The target is a type II toxin-antitoxin system HicB family antitoxin from bacteria.

Target sequence: MSSTTTNGIAQTHHKTSAKRKPEESLLVSNYNFTVVFTPAEEGGYTVTCPVLPGLVTEGDTLREAREMAREAITGYLEVLMKHGQPLPEKKSRVRTEQIEIKVMAAA

Starting nanobody (VHH), numbered sequentially along the chain: EVQLVESGGGLVQPGGSLRLSCAASGFTISSSRMSWVRQAPGKGLEWIGRILRNGGTEYNPSLKSLVTISRDNSKNTLYLQMNSLRAEDTATYYCARGLFEFELLGVLYISASYWGQGTTVTVSS

All structures and binding effects here are computed predictions, not laboratory measurements.

As a result of Ser32Arg, in the binder's CDR1, predicted affinity is neither gained nor lost. The serine hydrogen-bonds to target Asp60, while the longer arginine forms a salt bridge with target Glu64 in a shifted pose. Binder Arg33 gains a bridge to Asp60, but binder Arg97 loses its own to Glu64, so the new charge seems mostly to reshuffle partners. The starting sequence remains the working design.

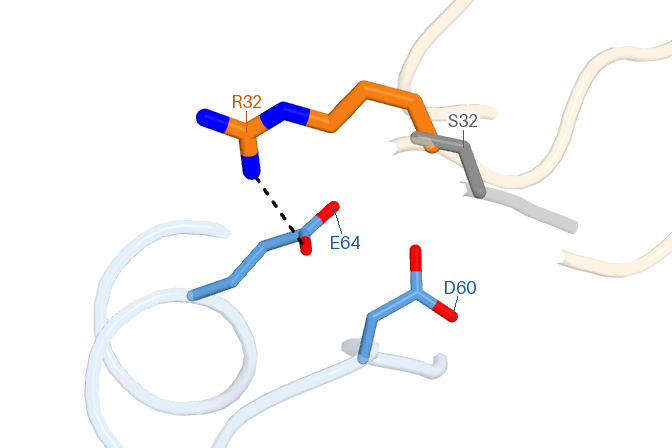
Ser32Arg is shown with the old side chain in gray, the new one in orange, and target Asp60 and Glu64 in blue. Only one of the repeated predictions is pictured each time, with dashes for its possible hydrogen bonds; the text counts only contacts that most of the models share.

With Tyr109Phe, in CDR3, the binder's predicted affinity stays about where it was. The tyrosine rests against target Val79, and phenylalanine keeps the ring while dropping the hydroxyl. The variant cannot be placed reliably, so whether that contact survives is unknown. The edit is not kept.

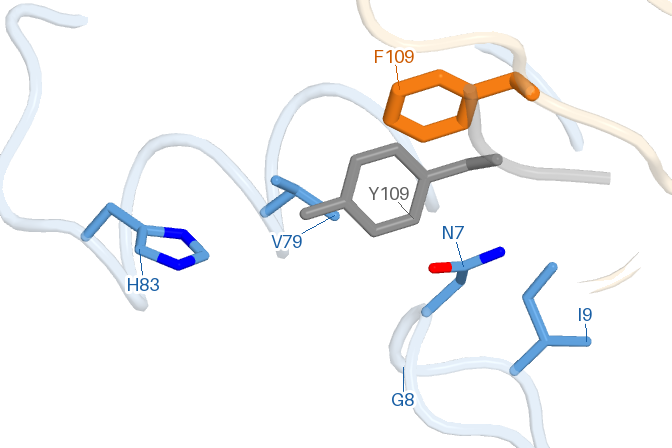
Tyr109Phe is laid onto the earlier pose, beside target Asn7, Gly8, Ile9, Val79 and His83.

If Leu99Asn is engineered into CDR3, the target is expected to find this binder a looser partner. Leu99 makes a backbone hydrogen bond to target Thr57, which asparagine could in principle also make. Perhaps the polar side chain supports the loop's shape less well, but there is no dependable pose to check. Leucine stays.

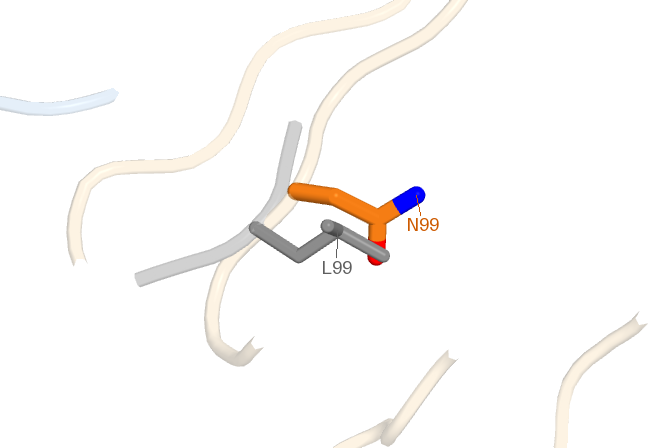
Leu99Asn is shown with no target residue near enough to draw.

Predicted binding after Phe102Gln is weaker. This CDR3 phenylalanine lies against target Leu55, Gly75, Tyr76 and Val79, where a strand and a helix offer a largely nonpolar surface. The variant's placement is uncertain, but a flexible, polar amide is probably a poor substitute for a flat hydrophobic ring there. The working design keeps Phe102.

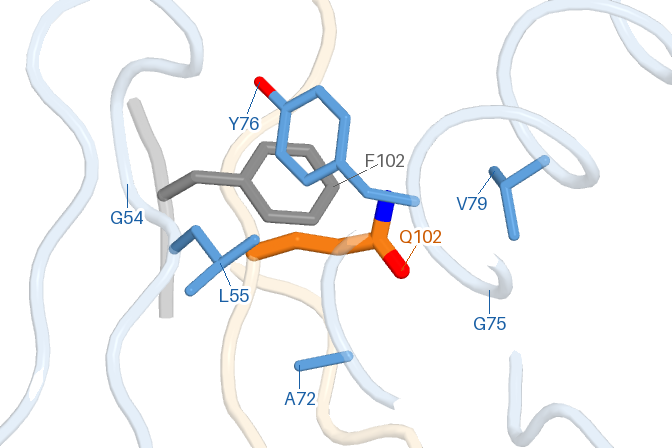
Phe102Gln is shown among target residues including Leu55, Gly75, Tyr76 and Val79.

As a result of Leu105Ser, further along CDR3, computed affinity is essentially unchanged. Leucine leans on target His83 and Gln85, whereas serine only grazes Gln85. Giving up that packing at so little cost suggests it contributes little. The edit is not carried forward.

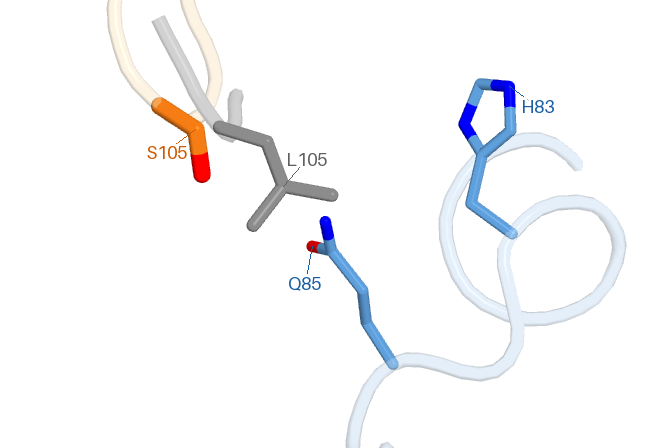
Leu105Ser appears next to target His83 and Gln85.

With Phe102Thr, predicted affinity falls. Threonine is short, branched and partly polar, and is unlikely to cover the target surface from Leu55 to Val79 as the ring does. No trustworthy pose emerges, but the result agrees with the glutamine design: this position appears to need nonpolar bulk. Phenylalanine stays again.

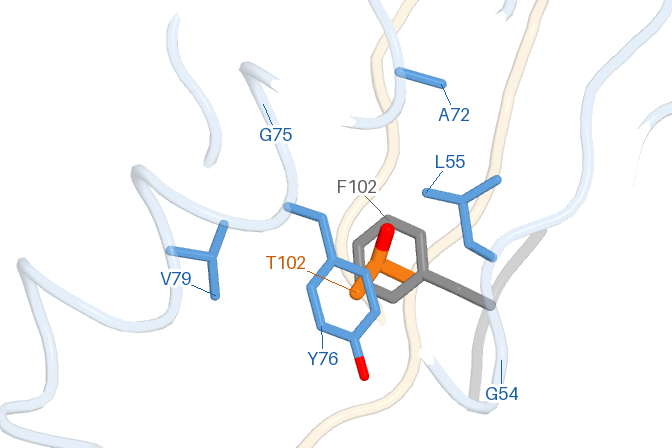
Phe102Thr is shown with target Gly54, Leu55, Ala72, Gly75, Tyr76 and Val79.

Engineering Glu101Pro into CDR3 is predicted to give the target a looser partner. The main chain of Glu101 hydrogen-bonds to that of target Val56, as neighbouring strands do. Proline has no amide hydrogen and restricts the backbone, either of which could spoil this pairing. That remains an inference, since the variant's pose is unresolved. The edit is dropped.

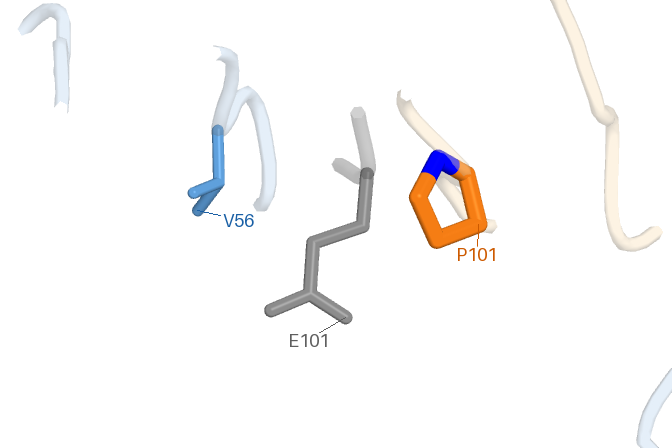
Glu101Pro is shown beside target Val56.

Modelled binding after Glu101Trp is about the same. Tryptophan preserves the main-chain bond and adds side-chain packing against target Val56. Elsewhere, binder Arg33 gains a hydrogen bond to the backbone of target Gly43, and binder Phe100 meets target Met68. The acid seems dispensable, yet the added contacts bring no clear benefit, and the working design is unchanged.

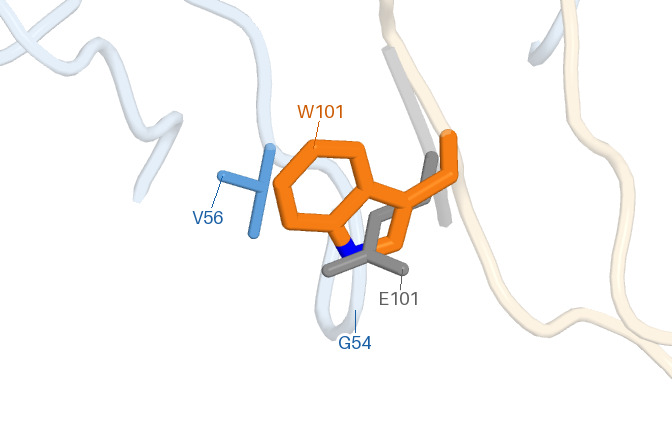
Glu101Trp appears alongside target Gly54 and Val56.

As a result of Ser111Ile, in CDR3, the binder is predicted neither to gain nor to lose affinity. Serine has no persistent contact with the target, while isoleucine reaches target Gly75, Tyr76 and Val79. The pose moves, and CDR1 and CDR2 exchange some contacts for others, losing the salt bridge from binder Arg33 to target Glu42, for example. Gains and losses may cancel. The edit is set aside.

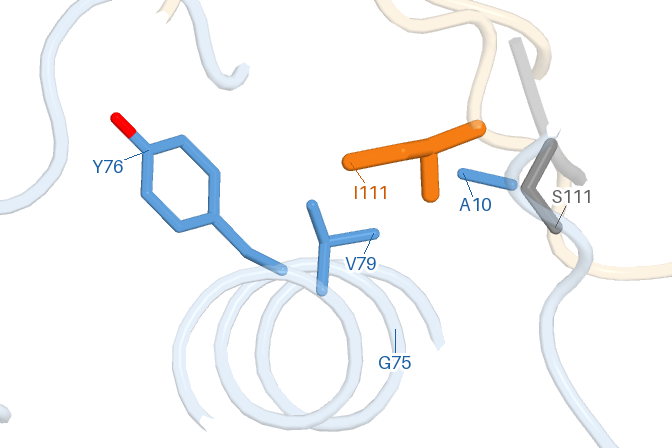
Ser111Ile is shown with the old binder laid onto the new pose, near target Ala10, Gly75, Tyr76 and Val79.

With Arg50His, in CDR2, computed affinity holds roughly level. Arg50 does not consistently touch the target in the working design, which may be why a shorter, mostly neutral residue is tolerated. The histidine's contacts cannot be read with confidence, and arginine is retained.

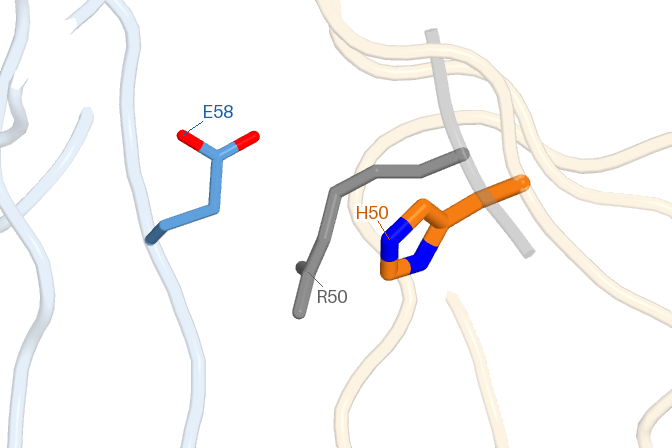
Arg50His is shown near target Glu58.

If Tyr109Thr is built in, the target is expected to find the binder much the same partner. The tyrosine's packing against target Val79 dwindles to a glancing touch, and the pose shifts. Together with the phenylalanine design, this suggests that neither the phenolic hydroxyl nor the ring is essential. The working design keeps its tyrosine.

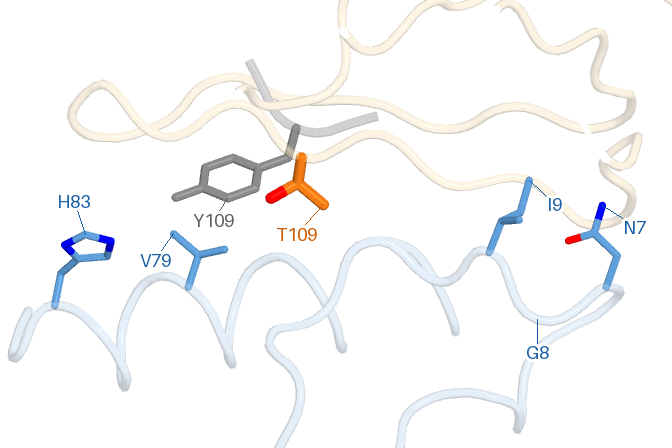
Tyr109Thr appears with target Asn7, Gly8, Ile9, Val79 and His83.

Predicted binding after Phe100Trp is stronger. Both CDR3 side chains sit against target Thr57, Glu71 and Ala72, spanning the strand and the helix. Since the partners are the same, a plausible explanation is that the larger indole fills the space between them more completely. This variant becomes the working design.

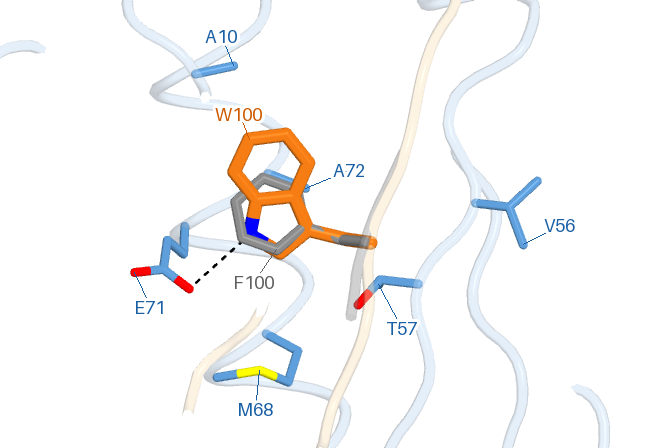
Phe100Trp is shown among target residues including Thr57, Met68, Glu71 and Ala72.

As a result of Leu104Arg, in CDR3, some predicted affinity is lost. Leucine nestles against Tyr76, Val79 and Leu80 on the target helix, and arginine keeps only Leu80. Binder Leu105 also loses target His83, although binder Trp100 picks up target Gly75. A charged group probably suits this hydrophobic face poorly, so Leu104 is retained.

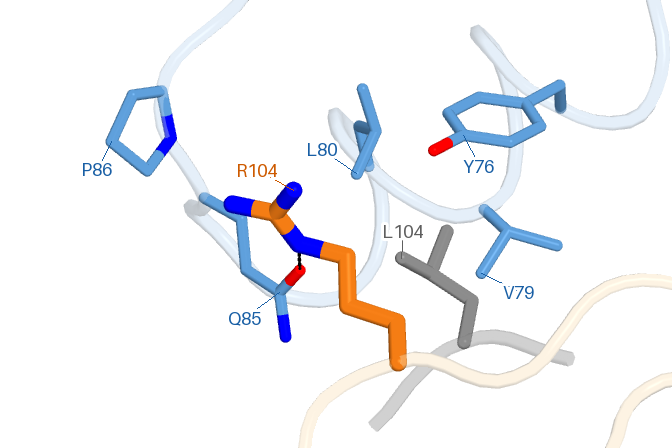
Leu104Arg is shown with target Tyr76, Val79, Leu80, Gln85 and Pro86.

With Glu101Tyr, the binder's predicted affinity rises. Tyrosine keeps the main-chain bond to target Val56 and adds packing against target Met1 and Val56, while binder Trp100 loses touch with target Glu71. Covering the paired backbones with a ring may help. However, tryptophan also reaches Val56 without a gain in the earlier Phe100 background, so either the particular ring or its surroundings may matter. Tyr101 joins Trp100 in the working design.

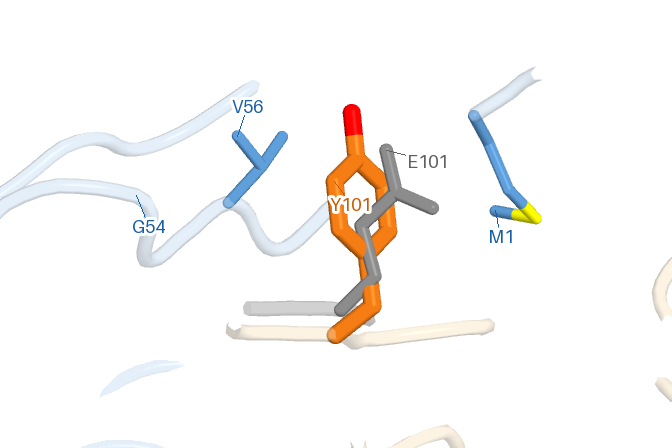
Glu101Tyr appears beside target Met1, Gly54 and Val56.

If Arg53Asn is engineered into CDR2, the target is predicted to find the binder a far looser partner. In the current working design, Arg53 forms salt bridges with target Glu42 and Asp60 and hydrogen-bonds to the backbone of target Gly43 and Gly59. Asparagine only brushes the two acids, presumably because it lacks both charge and reach. The pose shifts, and new contacts from binder Arg33 and Trp100 do not make up the loss. Arginine stays.

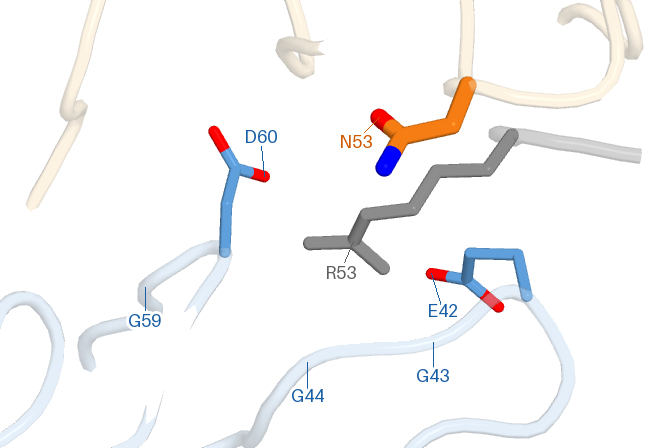
Arg53Asn is shown with target Glu42, Gly43, Gly44, Gly59 and Asp60.

Computed binding after Leu105Gln is weaker. Packing against target His83 and Gln85 gives way to a hydrogen bond with Gln85, and binder Leu99 loses a backbone hydrogen bond to target Glu58. Because serine is tolerated here in the starting background, lost packing alone is an unconvincing explanation. The disturbance further along the loop may matter more. The edit is not kept.

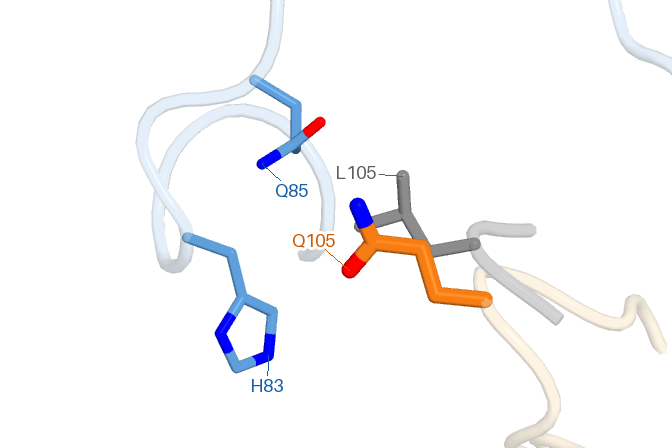
Leu105Gln appears next to target His83 and Gln85.

As a result of Ser111Gly, the binder gains predicted affinity. Neither residue makes a lasting contact with the target, so the contacts do not explain the gain. Glycine may let CDR3 adopt a backbone shape that is less accessible to serine or isoleucine. The edit is carried into the working design.

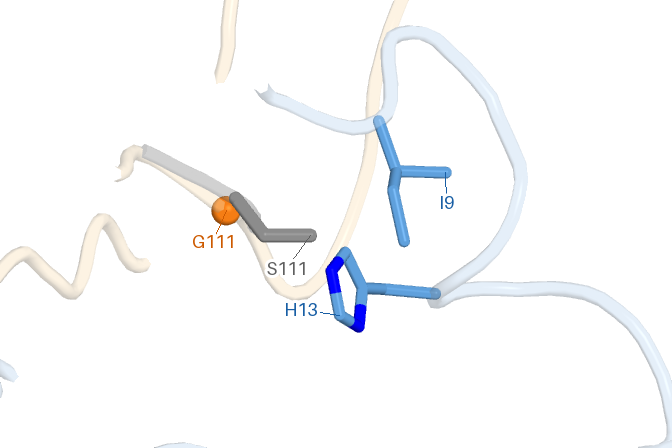
Ser111Gly is shown near target Ile9 and His13.

The best design overall combines Phe100Trp, Glu101Tyr and Ser111Gly. It is predicted to bind far better than the start, with moderate confidence in the modelled interface.

Final sequence: EVQLVESGGGLVQPGGSLRLSCAASGFTISSSRMSWVRQAPGKGLEWIGRILRNGGTEYNPSLKSLVTISRDNSKNTLYLQMNSLRAEDTATYYCARGLWYFELLGVLYIGASYWGQGTTVTVSS

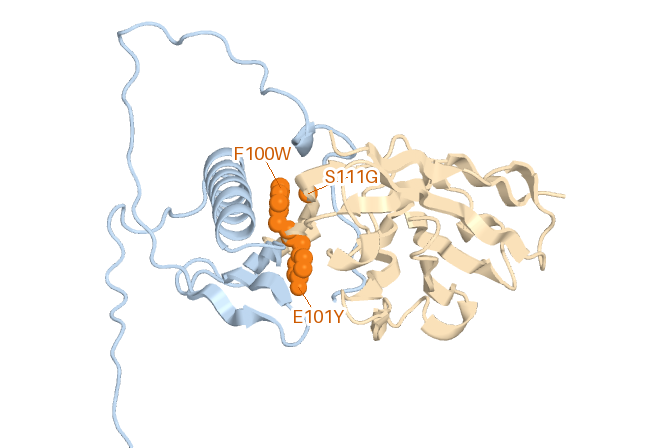
The final complex is shown with the target in pale blue, the binder in pale orange, and Phe100Trp, Glu101Tyr and Ser111Gly as orange spheres.

Against this target, the predictions favor a binder that brings positive charge to the acidic patch of Glu42, Glu58, Asp60 and Glu64. Binder Arg53 is the clearest case for a long, basic side chain, and Arg33, Arg50 and Arg97 also form salt bridges there in the final model. Another arginine at binder position 32 brings no clear gain.

Along the target strand from Val56 to Glu58, they favor backbone pairing with CDR3, with leucine at binder position 99 and tyrosine at 101. Toward the adjoining helix, they favor hydrophobic bulk from the binder: tryptophan at 100, phenylalanine at 102 and leucine at 104. Glycine is preferred at 111, possibly for loop shape, while 109 tolerates both replacements tried.

The binder edits to avoid are a short, neutral residue at 53, proline at 101, and polar or charged replacements like those tried at 99, 102 and 104. Position 105 accepts serine but fares worse with glutamine, so the predictions give no reason to move away from leucine there.